Minibinder design against CheX

The target was chemotaxis protein CheX from a Leptospiraceae bacterium, possibly a single domain of it.

Target sequence: MKSEYIQPFIKASQHALQHLCQIDIAAGSPALFETDRDFHDVSAIIGLAGEVTGAVALSFTTAGCLAASQAFTGIASSTVDDVAVDAIGELVNVIAGNAKEDLIQFKIYISLPNIVFGHHDLRFPRDTPAITVPMQSRQTEDFNLLVALKTPPQ

Starting binder sequence: MKKYLVNVKVYDDDGEEEFSFIIEVDDDADDDEVRNYIKAQAAALLVVVPPKGDVEVEIEYKEL

Co-folded model of the target and the binder:
Amino acid sequence: MKSEYIQPFIKASQHALQHLCQIDIAAGSPALFETDRDFHDVSAIIGLAGEVTGAVALSFTTAGCLAASQAFTGIASSTVDDVAVDAIGELVNVIAGNAKEDLIQFKIYISLPNIVFGHHDLRFPRDTPAITVPMQSRQTEDFNLLVALKTPPQ
Amino acid sequence: MKKYLVNVKVYDDDGEEEFSFIIEVDDDADDDEVRNYIKAQAAALLVVVPPKGDVEVEIEYKEL
């Protein structure tokens, strides 16, 4: 996967967290996704179809999910409730939507957000390379941005 | 809104899995839009349903 296809998702993540949550985040080094290493307690997932297929996800610890939800909504949650679920769903939706618009050379359709919590694994098809980008902040818990894209041959 | 019942069959090294869902799209969505929204939703669900090895996916849908 070329870095030019990952960068719109990184930029959209930083922009969304700054504008919706007032949180500054920095991207760590992208790495190949590893199921045993890169999963967390809560994931917000959007599927991609059209000229680019795959998925984008935000993966949080429970504490990170609750912190992001409170920053977004102003409402404190003590568990992963409907407020927290809706908040992280909207975050991933804005990220996917903005990144899709920056990939102007491709016609891309995005799903609605899908939220998974509890112990879970994430896996991607062998033909769809997946990258983990650690997203780091001094203001909140770290989380992972997961990007899996299959692009058409050039 | 119009509704579609979607059935997804997933074939991997361990065998066959099958699941279904309902999706709603705008009444004015054309056939290509309906197909692509269904594919996007299926892609999201397949990330959570962990296929093993080489994977083949079949999607069928019907308007309700």

Every structure and every effect on binding described here was predicted by computer, and none was measured.

Step 1. Swapping V47→E and D54→F into the starting design, the first parent sequence, gave a far weaker predicted binder, with no reliable placement on the target. V47, in the binder's helix, had rested against the target's L122 and F124 and made a backbone hydrogen bond with its R123. A charged glutamate probably suited that greasy patch poorly, although the change at loop residue D54, which had no steady contact, may also have mattered. Neither mutation was kept.

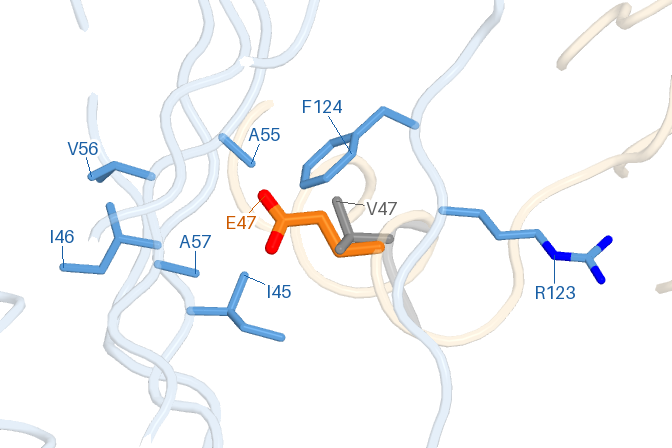
V47→E laid onto the parent's pose near the target's I45, R123 and F124, with the old side chain gray, the new one orange and target residues blue. The close-ups each come from a single predicted structure, whose polar contacts are dashed; the text goes by what most predictions agree on, which may be fewer bonds.

Step 2. When Q41→R, A44→I, P50→L and D54→E were introduced, the prediction was much looser binding, and the binder could no longer be confidently positioned. Its Q41 had lain against the target's S111 and hydrogen-bonded to N114, and its P50 had leaned on the target's R123. Binder A44 had sat just off the target's I45, I46 and G47, so isoleucine may have been too large there. All four mutations were dropped.

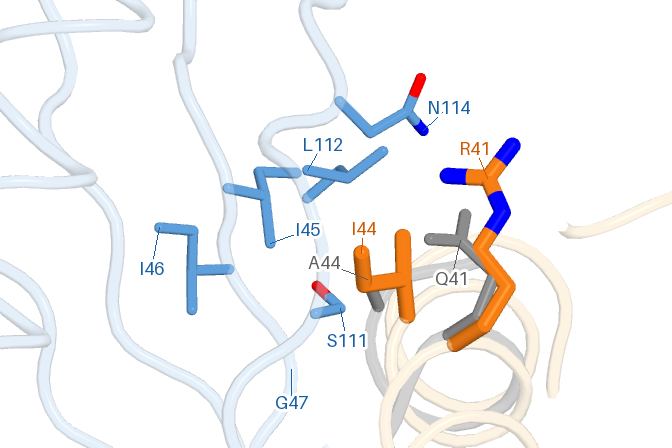
A44→I and Q41→R beside the target's I45, G47, S111 and N114.

Step 3. Next came N36→H, K39→F and A40→Y. They badly hurt predicted binding and left no dependable model of the complex. Binder A40 had nestled against the target's L48, I110 and S111, where a tyrosine ring would plausibly force the helix away. Binder N36 had hydrogen-bonded to the target's G50 backbone and touched Y109, while K39 had only grazed the target's A49. The parent sequence stayed.

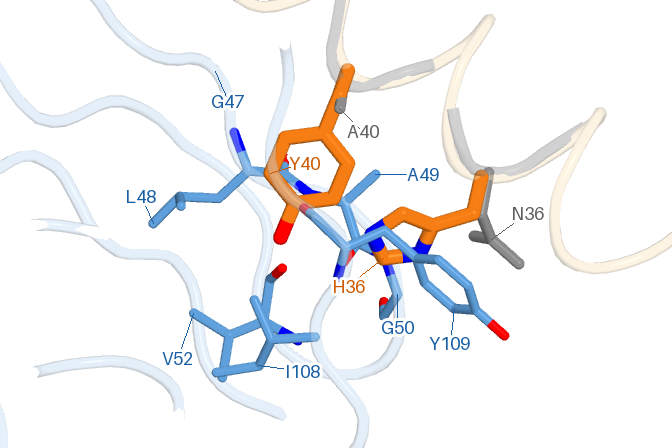
A40→Y and N36→H laid onto the parent's pose near the target's L48, G50 and Y109.

Step 4. The E33→D, G53→D variant outperformed the parent sequence in predicted binding. In the helix, the shorter D33 preserved the contact with the target's Y109 and added a hydrogen bond to it. In the binder's loop, G53 had hardly reached the target's R126, whereas D53 lay against it and formed a salt bridge. Binder Q41 also moved its hydrogen bond from the target's N114 to the L112 backbone. Either aspartate could have supplied the gain, and both were carried forward.

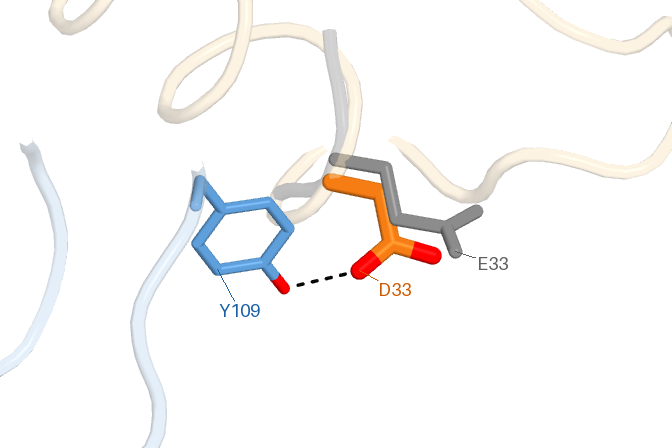
E33→D beside the target's Y109.

Step 5. After Y37→Q, Q41→N and A43→M, the modelled interface was plausibly more stable. Binder Q37 traded the tyrosine's contact with the target's Y109 for a hydrogen bond to the I110 backbone. The long, flexible M43 settled against the target's G47, G54 and P125, perhaps using room that the two glycines left open and alanine could not fill. These gains apparently outweighed the losses: N41 stayed on the target's S111 but lacked the hydrogen bond to L112, and binder V47 slipped off the target's L122. This variant became the parent sequence.

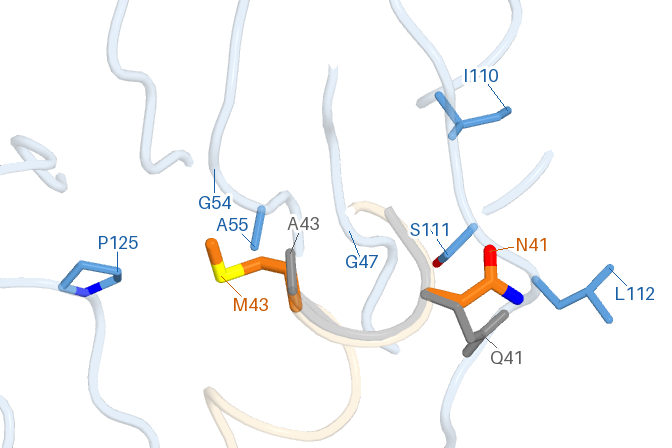
A43→M and Q41→N with the target's G47, G54, S111 and P125.

Step 6. With A40→L and V48→F swapped in, the binder ended up far weaker in the prediction and had no trustworthy docked position. Both mutations enlarged helix residues that already met the target, A40 at the target's L48, Y109, I110 and S111, and V48 at its V116. Leucine and phenylalanine kept the hydrophobic character, so crowding was the likelier problem. Both were discarded.

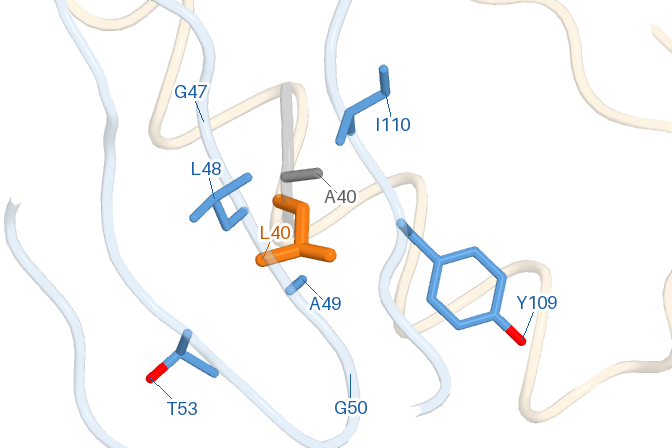
A40→L laid onto the parent's pose near the target's L48, Y109 and I110.

Step 7. Introducing P50→H and D53→L led to much looser predicted binding. Binder H50 only brushed the target's R123, on which proline had rested. The uncharged L53 lost both the close contact and the salt bridge with the target's R126. Binder D54 took up a salt bridge to that arginine, and N41 gained a hydrogen bond to the target's L112 backbone, but these evidently did not compensate. The parent sequence was retained.

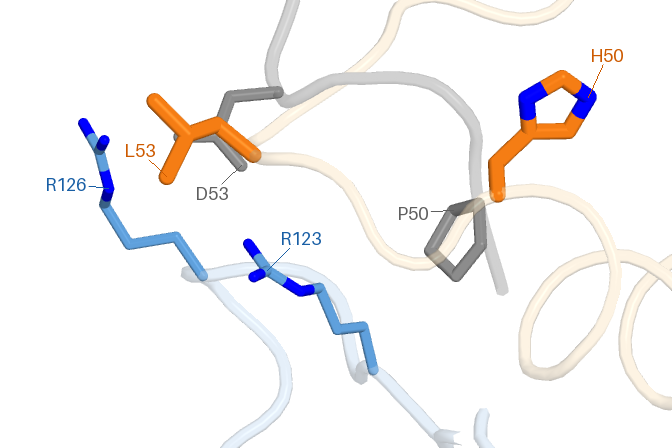
D53→L and P50→H near the target's R123 and R126.

Step 8. The next set was A40→T, N41→T, L45→S and V47→Q. It severely hurt predicted binding, and no convincing complex emerged. Binder A40 and V47 had both occupied largely nonpolar spots, the valine now against the target's I45 and F124, and polar replacements probably fitted them poorly. Binder N41 had touched the target's S111 and L45 had skimmed N114, so the cause could not be narrowed to one position. None was kept.

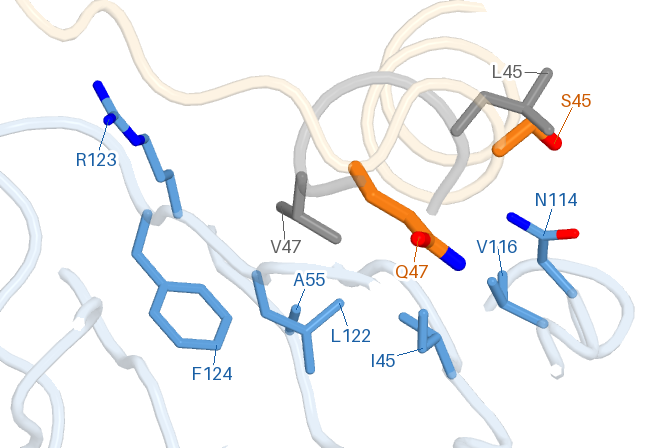
V47→Q and L45→S laid onto the parent's pose near the target's I45, N114 and F124.

Step 9. Predicted binding of the K2→R, K39→D, L45→T, E56→T variant surpassed that of the parent sequence. The contacts did not explain why. Binder positions 2 and 56 lay in strands with no steady hold on the target, while D39 and T45 only grazed the target's A49 and N114, as their predecessors had. Binder M43 even lost its contact with the target's G54. All four mutations were carried forward.

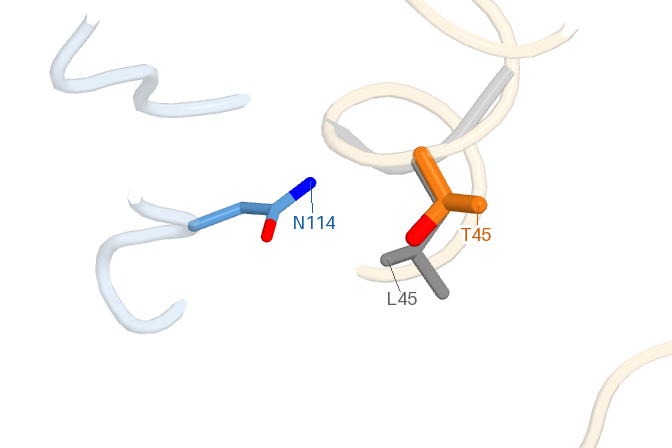
L45→T beside the target's N114.

Step 10. The modelled interface after N36→H and V55→A was plausibly about as stable as before. Binder H36 kept the asparagine's contact with the target's Y109 and also reached G50, while loop position 55 stayed off the target. Binder N41 gained a hydrogen bond to the target's L112 backbone, and M43 returned to the target's G54. The added contacts brought no clear benefit, so the parent sequence stayed.

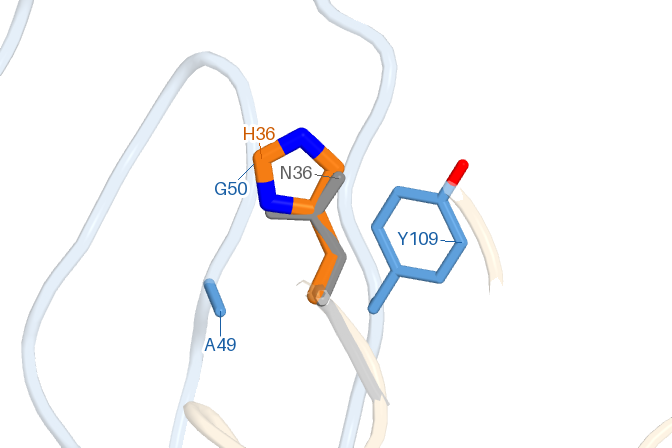
N36→H with the target's A49, G50 and Y109.

Step 11. Swapping in K3→R and V48→A left predicted binding much like that of the parent sequence. Binder position 3 had no steady contact with either side chain. A48 gave up the valine's firm contact with the target's V116 and only lightly touched it, along with I45, N114, D121 and L122. That suggested the extra bulk of valine was dispensable. The pair was not adopted.

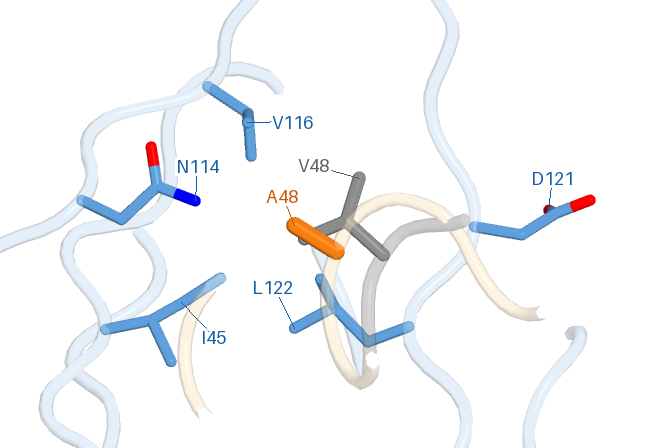
V48→A near the target's I45, V116 and L122.

Step 12. When D13→R, F19→H and N36→H were introduced, predicted binding loosened. Binder H36 again lay against the target's G50 and Y109, and N41 and M43 gained the same contacts as in step 10, so the interface offered no explanation. Positions 13 and 19 made no steady contact with the target, and replacing a strand phenylalanine with histidine may instead have unsettled the binder's own fold. The mutations were dropped.

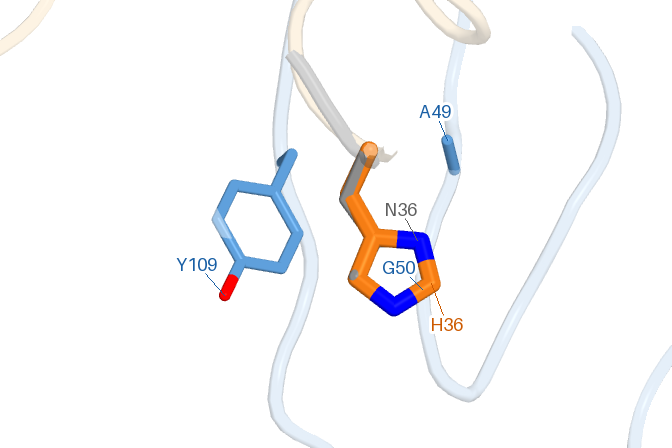
N36→H beside the target's G50 and Y109.

Step 13. N36→Y, Q37→E, A40→V and P51→A were tried together. They greatly hurt predicted binding, leaving the binder's placement uncertain. Valine put a branched side chain into the snug site of binder A40, which again suggested crowding. The other replaced residues had also touched the target: N36 at Y109, Q37 through its hydrogen bond to the I110 backbone, and P51 at R123. The parent sequence was unchanged.

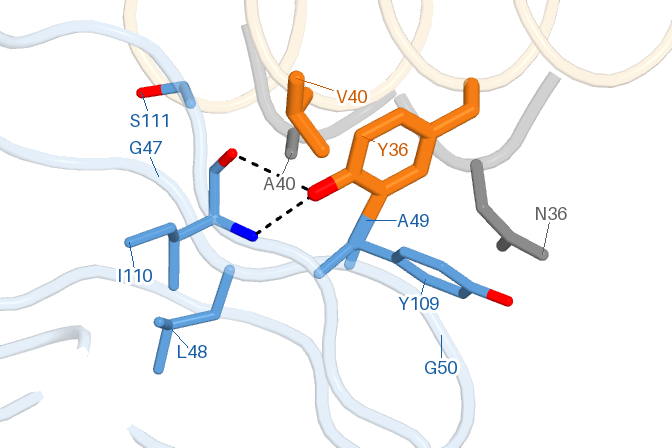
A40→V and N36→Y with the target's L48, G50, Y109 and I110.

Step 14. The V48→A, P51→L variant outperformed the parent sequence in predicted binding. The contacts gave no clear reason, since both became lighter: binder A48 only skimmed the target's V116 and nearby residues, and L51 only brushed the target's R123, where proline had rested. V48→A had been neutral alongside K3→R, which hinted that the gain involved position 51, perhaps through a less rigid loop. Both mutations entered the parent sequence.

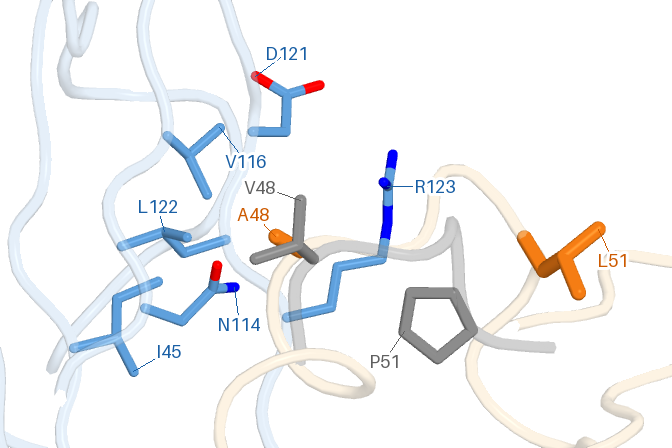
V48→A and P51→L near the target's V116, L122 and R123.

Step 15. After N36→H and A40→P, the modelled interface was plausibly far less stable. Binder P40 kept the alanine's contacts and added the target's A49, and H36 hydrogen-bonded to the target's Y109. However, binder D33 lost its hold on Y109 and a salt bridge that it made with the target's K107 in the parent. Histidine had been tolerated in step 10, so proline was the likelier cause, as it breaks helical hydrogen bonding and could have displaced D33. Neither mutation was kept.

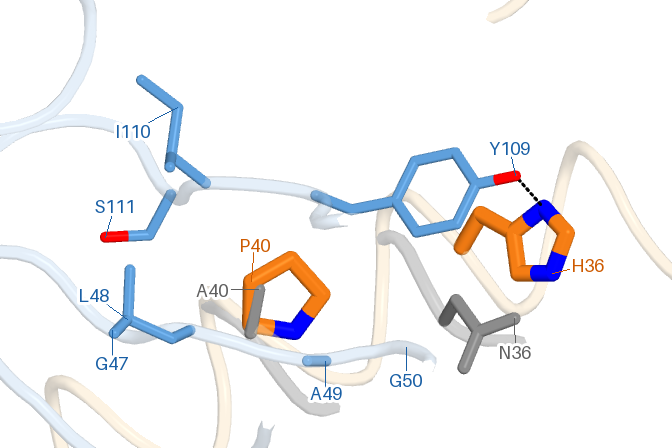
A40→P and N36→H with the target's L48, A49, Y109 and I110.

Step 16. With Q37→R, L51→Y and D54→S swapped in, the binder was predicted to be weaker. Binder R37 lost the hydrogen bond to the target's I110 backbone and only grazed Y109. S54 lost the salt bridge that D54 made with the target's R126 in the parent. Binder Y51 gained a hydrogen bond to the target's R123 through its backbone, apparently too little to offset these losses. The parent sequence stayed.

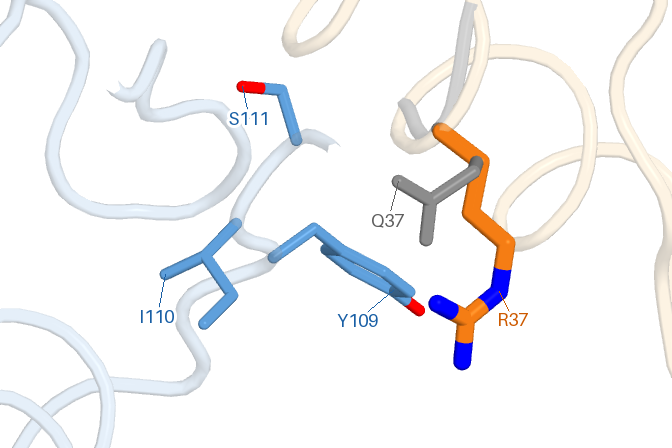
Q37→R near the target's Y109, I110 and S111.

Step 17. Introducing N41→Y, T45→Y, A48→E and D53→S produced far looser predicted binding, with no credible bound arrangement. Tyrosines may have crowded the target's S111, L112 and N114, where binder N41 and T45 had sat. E48 brought a negative charge to a site near the target's I45, V116 and acidic D121, and S53 removed a charge that had paired with the target's R126. Any of these could have contributed, and all were discarded.

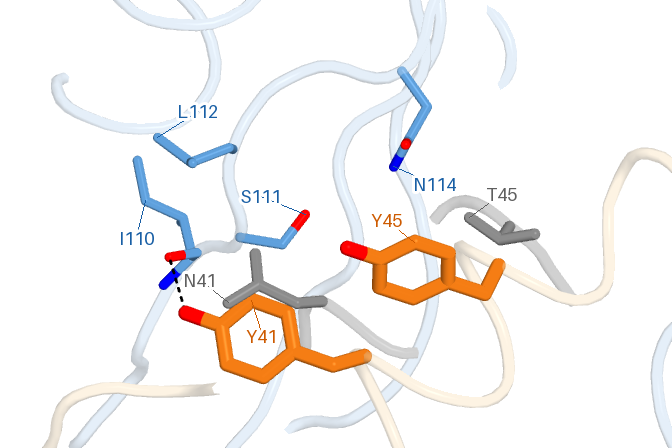
N41→Y and T45→Y beside the target's S111, L112 and N114.

Step 18. Then came D33→M, N36→D and V47→E. They sharply hurt predicted binding, and the binder found no reliable position. Methionine could not reproduce the salt bridge from binder D33 to the target's K107, and D36 put a charge where asparagine had touched the target's Y109. As in step 1, glutamate at binder position 47 probably clashed with the nonpolar surface around the target's F124. The parent sequence was retained.

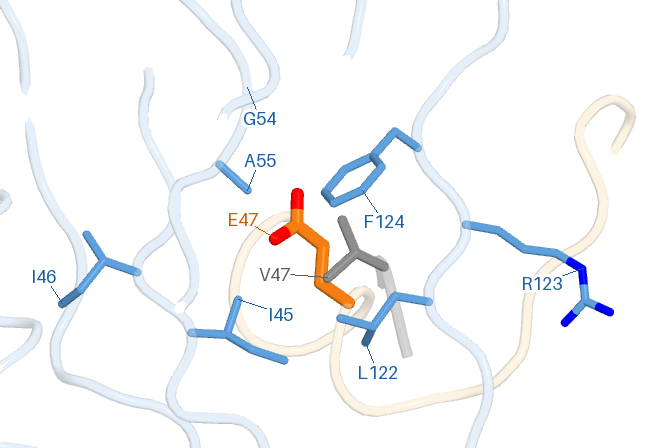
V47→E laid onto the parent's pose near the target's I45, R123 and F124.

Step 19. The R35→M, Q37→Y, M43→A, A48→G variant fell far short of the parent sequence in predicted binding. Two mutations reversed parts of step 5: binder Y37 returned to the target's Y109 at the cost of the hydrogen bond to I110, and A43 lost the methionine's close fit with the target's G47 and P125. Binder G48 touched the target only lightly and may have loosened the helix, while position 35 made no steady contact. None was carried forward.

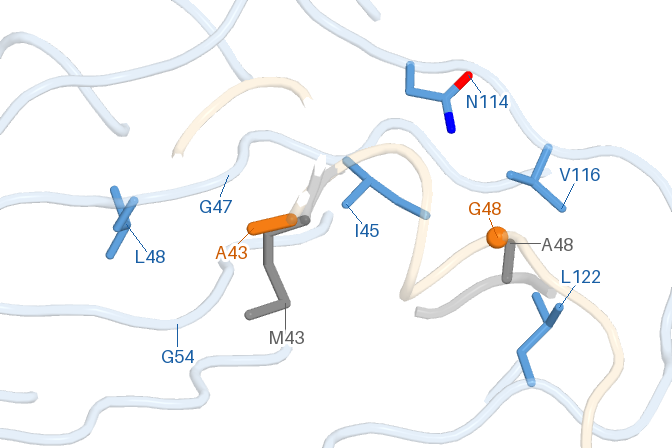
M43→A and A48→G near the target's G47, G54, V116 and L122.

The best design was the one from step 14, which was predicted to bind far better than the starting design and had a confidently modelled interface. It carried K2→R, E33→D, Y37→Q, K39→D, Q41→N, A43→M, L45→T, V48→A, P51→L, G53→D and E56→T.

Final binder sequence: MRKYLVNVKVYDDDGEEEFSFIIEVDDDADDDDVRNQIDANAMATLVAVPLKDDVTVEIEYKEL

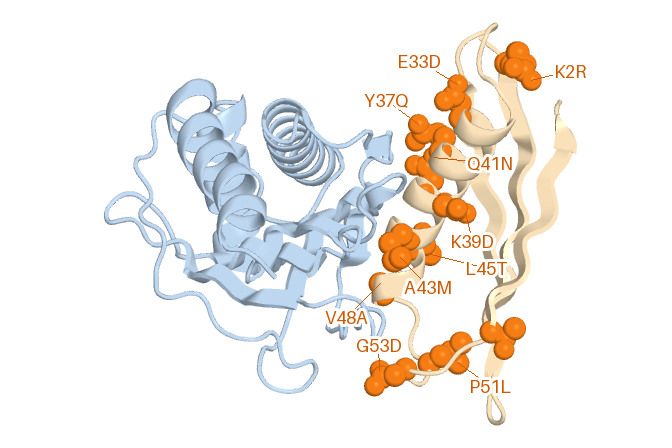
The whole final complex, with the target pale blue, the binder pale orange and side chains that differ from the start shown as orange spheres.

Because mutations always came in groups, the preferences at single positions remained inferences. The predictions favored a helix lying close against the target's strands, with alanine at binder position 40 facing the target's L48 and Y109 to S111. Alanine also stayed at 44, where its backbone hydrogen-bonded to the target's N114, and it sufficed at 48. Hydrophobic contact came from methionine at 43, against the target's G47 and P125, and valine at 47, against the target's I45 and F124 and backbone-bonded to R123.

Around these residues, the predictions favored polar side chains with specific partners. Binder Q37 and N41 hydrogen-bonded to the target's backbone at I110 and L112, and N36 rested on the target's Y109. Aspartates held both ends of the interface, binder D33 at the target's K107 and Y109, and binder D53 and D54 at the target's R126. The changes to avoid, judging by the predictions, were anything larger than alanine at 40, including proline, polar or charged residues at 47, large side chains at 41 or 44, and loss of the methionine or of those acidic anchors.